Substitutions in a minibinder against a bacterial RES family NAD+ phosphorylase

The target is a bacterial RES family NAD+ phosphorylase, with the sequence: MELWRISRFPDLAGLGGLKYAGRWHSSGREIVYFADSLAAAMLEILIHLEIQEDEIPLGYLALQVACPDDMTVDTLSVTADAWQEDLAATRKAGDAWLKDNTTALARVPSAVLQDTTNFLLNPRHPDAARLVLQSRKPLRFDPRLIKRMRQPT

The starting binder has the sequence: QSLKEKYREIKSNNRPSELWDFLKENKGKEEISPEMLVEFIKEQLDKYDISDEITKEEYIEYLYFFRDKAKEIGIEFSEENFQELLEKVKNAQ

The predicted pose of the binder on its target:
Amino acid sequence: MELWRISRFPDLAGLGGLKYAGRWHSSGREIVYFADSLAAAMLEILIHLEIQEDEIPLGYLALQVACPDDMTVDTLSVTADAWQEDLAATRKAGDAWLKDNTTALARVPSAVLQDTTNFLLNPRHPDAARLVLQSRKPLRFDPRLIKRMRQPT
Amino acid sequence: QSLKEKYREIKSNNRPSELWDFLKENKGKEEISPEMLVEFIKEQLDKYDISDEITKEEYIEYLYFFRDKAKEIGIEFSEENFQELLEKVKNAQ
Repeated sequence: MELWRISRFPDLAGLGGLKYAGRWHSSGREIVYFADSLAAAMLEILIHLEIQEDEIPLGYLALQVACPDDMTVDTLSVTADAWQEDLAATRKAGDAWLKDNTTALARVPSAVLQDTTNFLLNPRHPDAARLVLQSRKPLRFDPRLIKRMRQPT
Repeated sequence: QSLKEKYREIKSNNRPSELWDFLKENKGKEEISPEMLVEFIKEQLDKYDISDEITKEEYIEYLYFFRDKAKEIGIEFSEENFQELLEKVKNAQ
């Protein structure tokens, strides 16, 4: 199974989670967010960027990670219909998973793409070492993707 | 397992939150010193390619975050040690 991340950090240490909270974690713990494809990872990053038409942030890397087929992967569920707007609920679920430390990976739904699965990595879990960083390349994409995201309504 | 052996194991895992938990849990013991955190940060910096200017800026912010976190758990960097870390990032090739 392949996992994809767009990040300024060149590894899977999850250092950003120490300083910044995300949808599935409170600040203070290492965590890595993955998408199931480079295209999905790209959409996730474009949604969260405030960029002008002629400015694309430099220093982002596309990380391609191989996961062994026999890796145990948990699934975090949310039951509320409007879970995408309830950061307290999603953070509580992710924080509990990080604390329990029962798996290195967990499946979560994407809040950006309907019917899409994202993944969380807990770097503290021993099975995190079974992930293999296959490539680390500067992020490259067609600038017309930015123009579409910035279209005035 | 001695504290020194446990520290080496935690350091080899390269997870700052484990080190912070360890240092907080063992605060005040003779085997615990500010130099342990400085050493860990230096090894982290040696692992990363921080030659890119944007990456340097992010790691400088990370060093300030580390200093603030260390203070929170009762470990203070000397100004000399902190400036040494800053210069290491700024001058990375």

All structures and changes in binding described here are computed predictions, not measurements.

The first trial is I54E, in the binder's fourth helix, where the isoleucine rests against the target's R8. What I54E does, basically, is boost predicted binding over the starting design. The glutamate forms a salt bridge with R8 and a hydrogen bond to the backbone of the target's L58. A carboxylate probably suits a neighboring arginine better than a hydrocarbon does. I54E is carried forward.

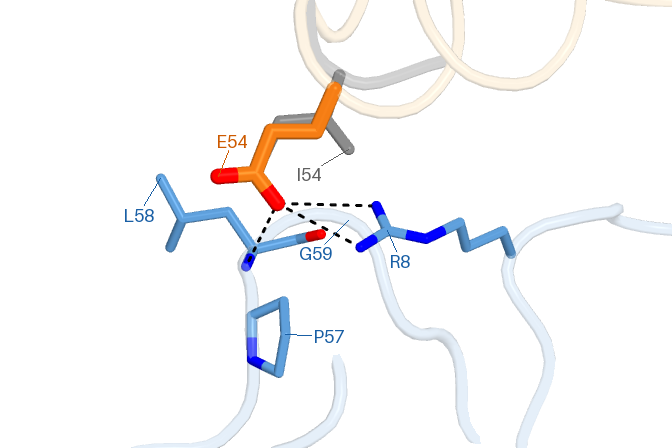
I54E near the target's R8 and L58, with the old side chain in gray, the new one in orange and target residues in blue. Each close-up shows one of several predicted models, with close polar atoms joined by dashes; the text goes by what most predictions agree on, which may be fewer bonds.

The next trial is R15G. The binder's R15 sits in a loop, lying against the target's P123 and R124 and hydrogen bonding to the backbone of P123. Introducing R15G is expected to lower binding relative to the best design so far. The binder can no longer be placed reliably on the target. Glycine removes the side chain and loosens the loop, and either effect could be responsible. The arginine stays.

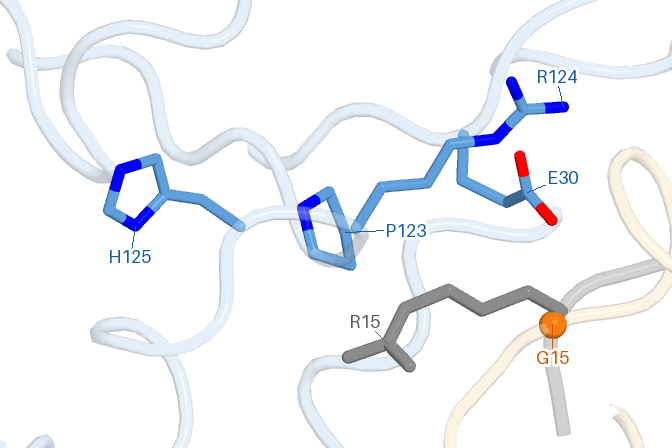
R15G beside the target's P123 and R124.

R15K replaces the same arginine, next to the target's P123 and R124, with another long, positive side chain. With R15K, predicted binding is down against the best design so far, and the binder's position is again uncertain. Charge alone appears insufficient here, perhaps because lysine lacks arginine's flat, hydrogen-bonding end group. The substitution is dropped.

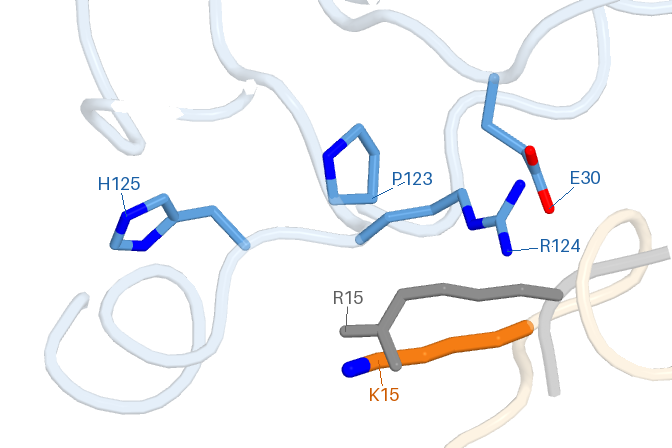
R15K beside the target's P123 and R124.

R15H puts a ring in place of that arginine against the target's P123 and R124. In the prediction, it seems to help binding a great deal. Histidine keeps both contacts and the hydrogen bond to the P123 backbone, while the binder's D49 gains a salt bridge to the target's R136. A plausible reading is that histidine, flat and able to donate a hydrogen bond but mostly uncharged, does arginine's job without bringing a positive charge up to R124. R15H joins I54E in the best design so far.

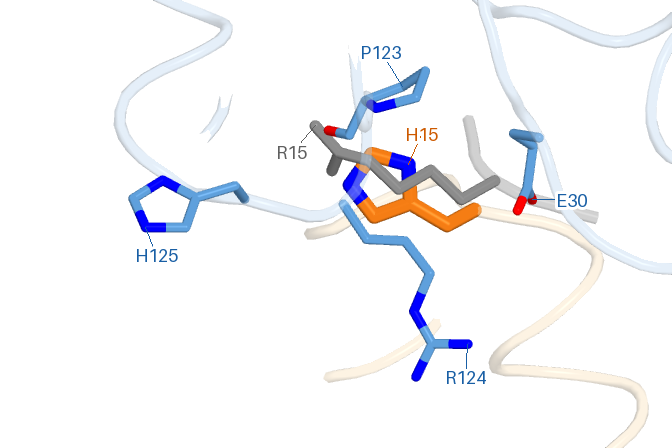
R15H beside the target's P123 and R124.

The following trial combines Q44L and I50L. The binder's Q44, in the third helix, only grazes the target's L15, and its I50, in a loop, has no lasting contact with the target. Together they boost predicted binding. Neither leucine touches the target steadily, but the binder's Y48 gains contact with the target's P10 and L15 and a hydrogen bond to D11, while the bridge from binder D49 to target R136 goes. The effect may be indirect, through the seating of the loop that carries Y48. Both substitutions are kept, and neither can be credited alone.

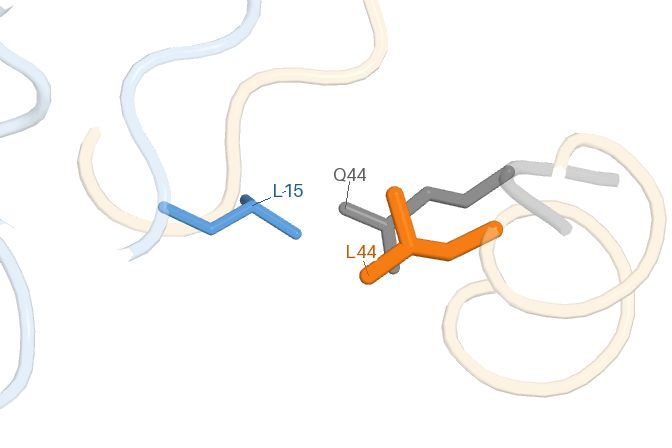
Q44L near the target's L15.

Y48F removes the hydroxyl from that loop tyrosine, which touches the target's P10, D11 and L15 and hydrogen bonds to D11. Introducing Y48F is predicted to leave binding about intact. The phenylalanine lies against the target's D11, A13 and L15 with no hydrogen bond, which suggests that this bond is dispensable. The best design so far keeps its tyrosine.

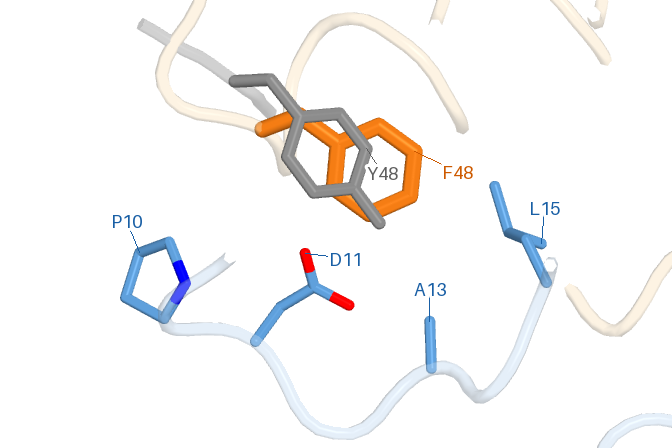
Y48F among the target's P10, D11, A13 and L15.

E58Q neutralizes a glutamate in the binder's fourth helix that now only brushes the target's R8 and F9. Predicted binding goes down compared with the best design so far. The glutamine settles against F9, and the binder's Y48 loses its hold on the target's P10 and D11. The negative charge may have been useful near R8 even without a steady salt bridge. E58Q is not kept.

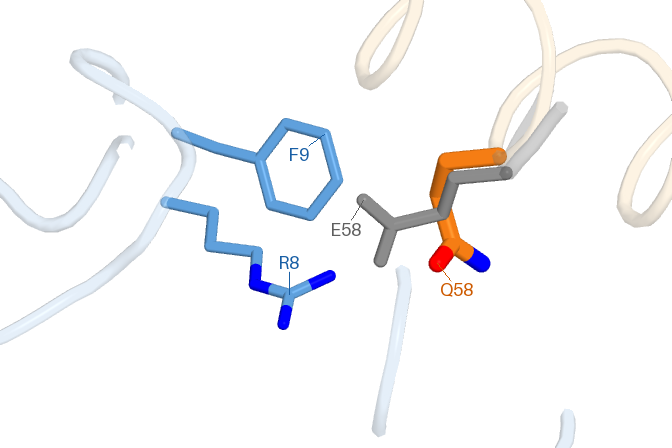
E58Q near the target's R8 and F9.

Y62R changes a tyrosine in the same helix that lies against the target's F9, L15 and K19. This substitution seems to hurt modelled binding badly. Of those neighbors, the arginine reaches only L15. It likely covers this largely nonpolar patch less well than a ring does, and it brings a positive charge near K19. The tyrosine stays.

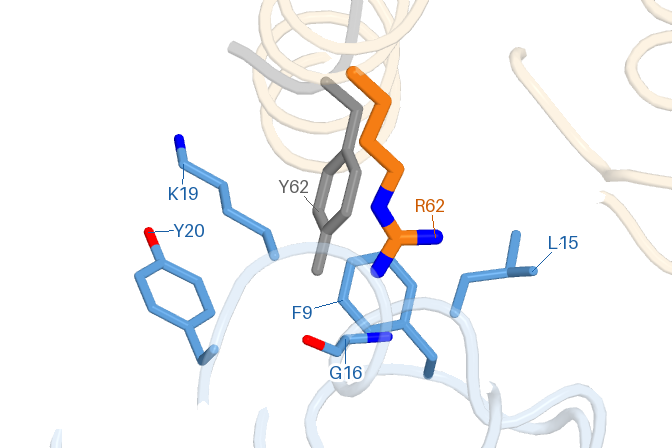
Y62R facing the target's F9, L15 and K19.

T55V, also in the fourth helix, replaces a threonine that makes no steady contact with the target. What it does is reduce predicted binding. The valine just reaches the target's R8 and F9, and the binder's E58 moves against F9, but these contacts do not explain the loss. Threonine often caps the start of a helix with its hydroxyl, so the cost might lie within the binder. T55V is discarded.

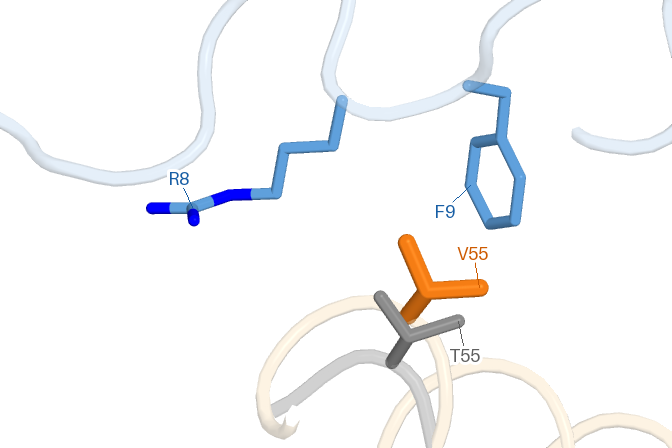
T55V near the target's R8 and F9.

The next trial pairs S17D with Y62L. The binder's S17, in the second helix, touches the target's R29 and hydrogen bonds to E30 and R124, engaging E30 through the backbone too. The binder's Y62 covers the target's F9, L15 and K19. Introducing the pair is expected to lower binding sharply, and no dependable binding position emerges. Aspartate may be repelled by E30, and leucine may cover less than tyrosine, but the trial cannot separate these effects. Neither is kept.

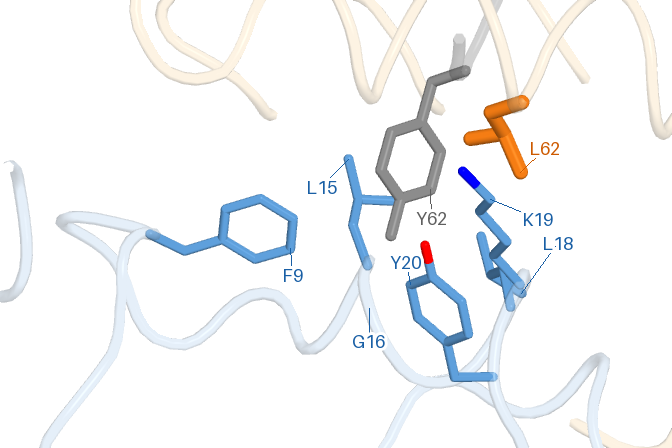
Y62L facing the target's F9, L15 and K19.

Y62F keeps the ring that meets the target's F9, L15 and K19 and removes only its hydroxyl. Predicted binding is down against the best design so far. Phenylalanine still touches F9 and L15 but loses K19. The hydroxyl probably gives tyrosine the reach and polarity to sit well beside the lysine, so it is retained.

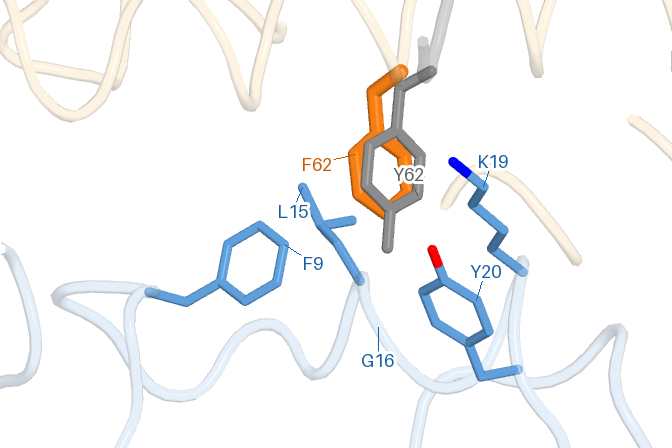
Y62F facing the target's F9, L15 and K19.

P16Y alters a proline at the beginning of the binder's second helix, nestled against the target's L15, L18 and E30. In the model, P16Y seems to hurt binding severely. The tyrosine touches L18 and makes a backbone hydrogen bond to E30, but loses L15. The likely explanation is that a compact, rigid proline both fits this spot and sets up the helix, which a bulky ring does poorly. The proline stays.

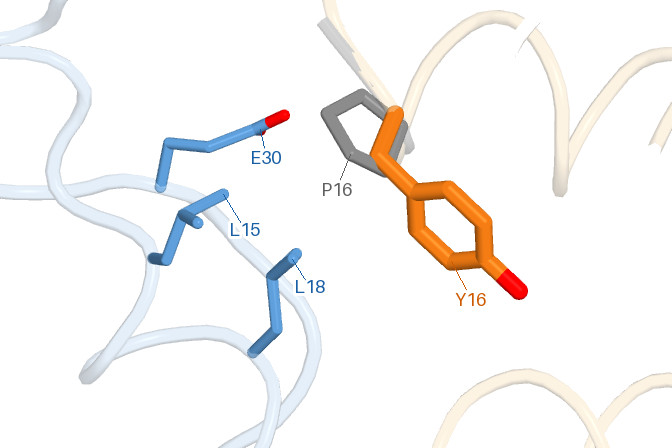
P16Y beside the target's L15, L18 and E30.

Y48R returns to the loop tyrosine that contacts the target's P10, D11 and L15. What Y48R does is leave predicted binding roughly as it was. The arginine trades those contacts for a salt bridge with D11. Elsewhere, binder D49 bridges to target R136, while binder E54 loses its bridge to target R8 and binder Y62 loses target K19. The gains and losses may simply balance. The best design so far is unchanged.

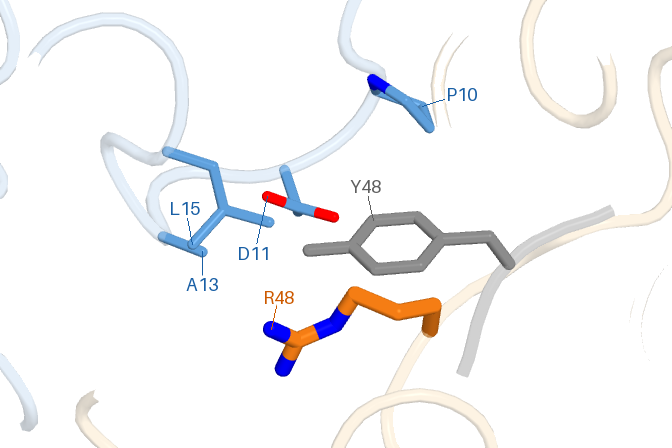
Y48R among the target's P10, D11, A13 and L15.

H15Q and E61D come together. The binder's H15 lies against the target's P123 and R124 and bonds to the P123 backbone, and its E61, in the fourth helix, forms a salt bridge with the target's K19. Introducing both is predicted to lower binding greatly. The shorter aspartate still bridges to K19. The glutamine touches the target's E30, P123 and R124 but lacks the backbone hydrogen bond. That loss is a reasonable suspect, although neither substitution is tested alone. Both are dropped.

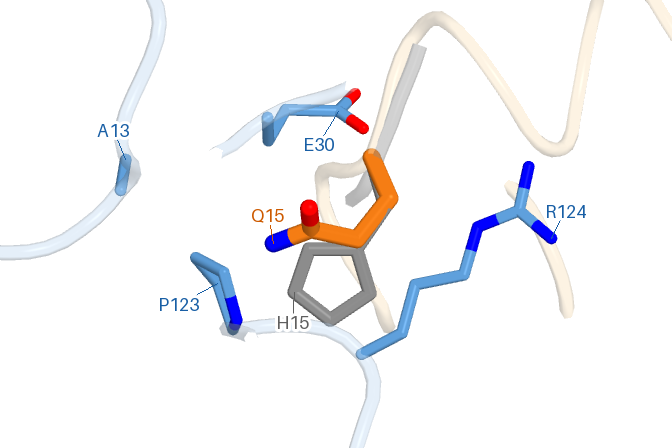
H15Q beside the target's E30, P123 and R124.

S17E changes only the serine that sits by the target's R29 and hydrogen bonds to E30 and R124. Predicted binding falls far below that of the best design so far, and the binder has no trustworthy placement. A larger, negative side chain probably crowds the site and repels E30, despite the arginines nearby. This fits the earlier trial containing S17D as well. The serine stays.

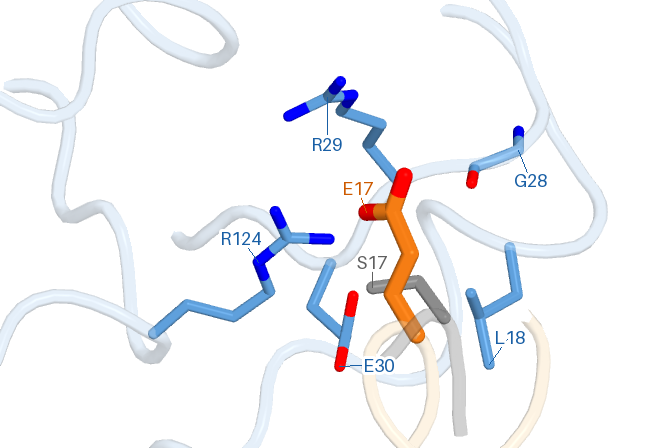
S17E among the target's R29, E30 and R124.

E54N is tried with F65W. In the binder's fourth helix, E54 forms a salt bridge with the target's R8, and F65 rests against the target's L18 and K19. The pair seems to hurt predicted binding. The tryptophan keeps the phenylalanine's partners, while the asparagine loses R8 and only skims the target's L58 and G59. The missing charge pair would fit the result of I54E, but the larger ring could also contribute. Neither is carried forward.

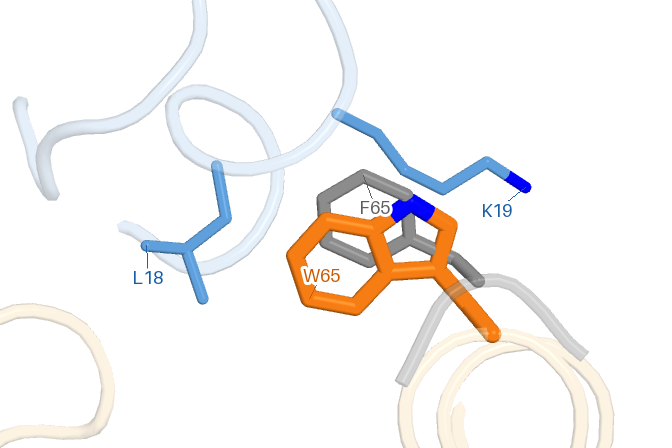
F65W against the target's L18 and K19.

Y62I puts a branched aliphatic side chain where the tyrosine meets the target's F9, L15 and K19. What it does is reduce predicted binding. Like phenylalanine, isoleucine keeps F9 and L15 but misses K19, and the binder's Y48 also slips away from the target's P10 and D11. Nonpolar contact alone appears insufficient to replace tyrosine, and Y62I is not kept.

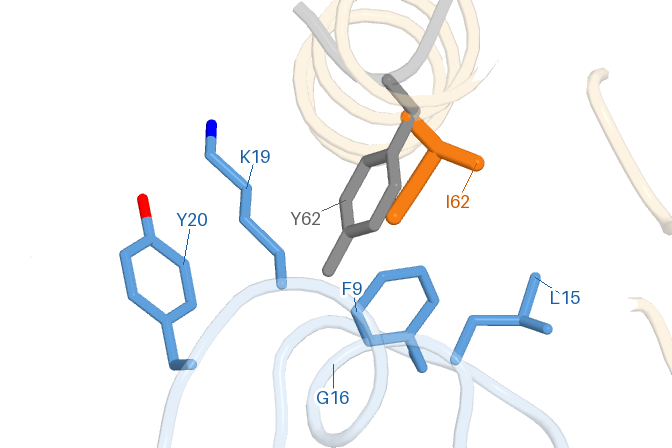
Y62I facing the target's F9, L15 and K19.

The best design overall carries R15H, Q44L, I50L and I54E, and is predicted to bind far better than the starting design, with a confidently modelled interface. Its sequence is: QSLKEKYREIKSNNHPSELWDFLKENKGKEEISPEMLVEFIKELLDKYDLSDEETKEEYIEYLYFFRDKAKEIGIEFSEENFQELLEKVKNAQ

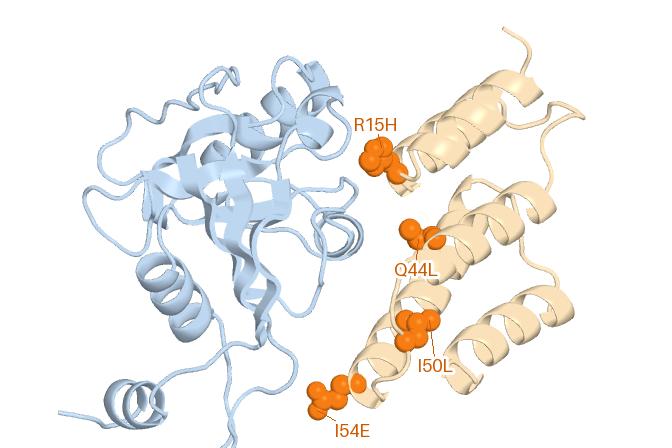
The whole final complex, with the target in pale blue, the binder in pale orange and the side chains that differ from the start as orange spheres.

Around the target's E30, P123 and R124, the predictions favor a close fit from binder positions 15 to 17. They favor histidine at 15, bonded to the P123 backbone, a compact proline at 16 against the target's L15 and L18, and a small hydrogen-bonding serine at 17. Glycine or lysine at 15, a bulky ring at 16 and an acid at 17 are best avoided.

Over the target's F9, L15, L18 and K19, the best design lays binder Y59, Y62 and F65. Tyrosine is preferred at 62, ahead of phenylalanine, isoleucine and especially arginine. Acidic binder residues meet the target's positive charges: D21 with R124, E54 with R8 and E61 with K19. Of these, only E54 is tested by a single substitution, and glutamate is also favored over glutamine at nearby 58.

Binder position 48 is more forgiving, with tyrosine, phenylalanine and arginine predicted to do about equally well beside the target's D11. Away from direct contact, the predictions favor threonine over valine at 55, and the leucines at 44 and 50 taken as a pair.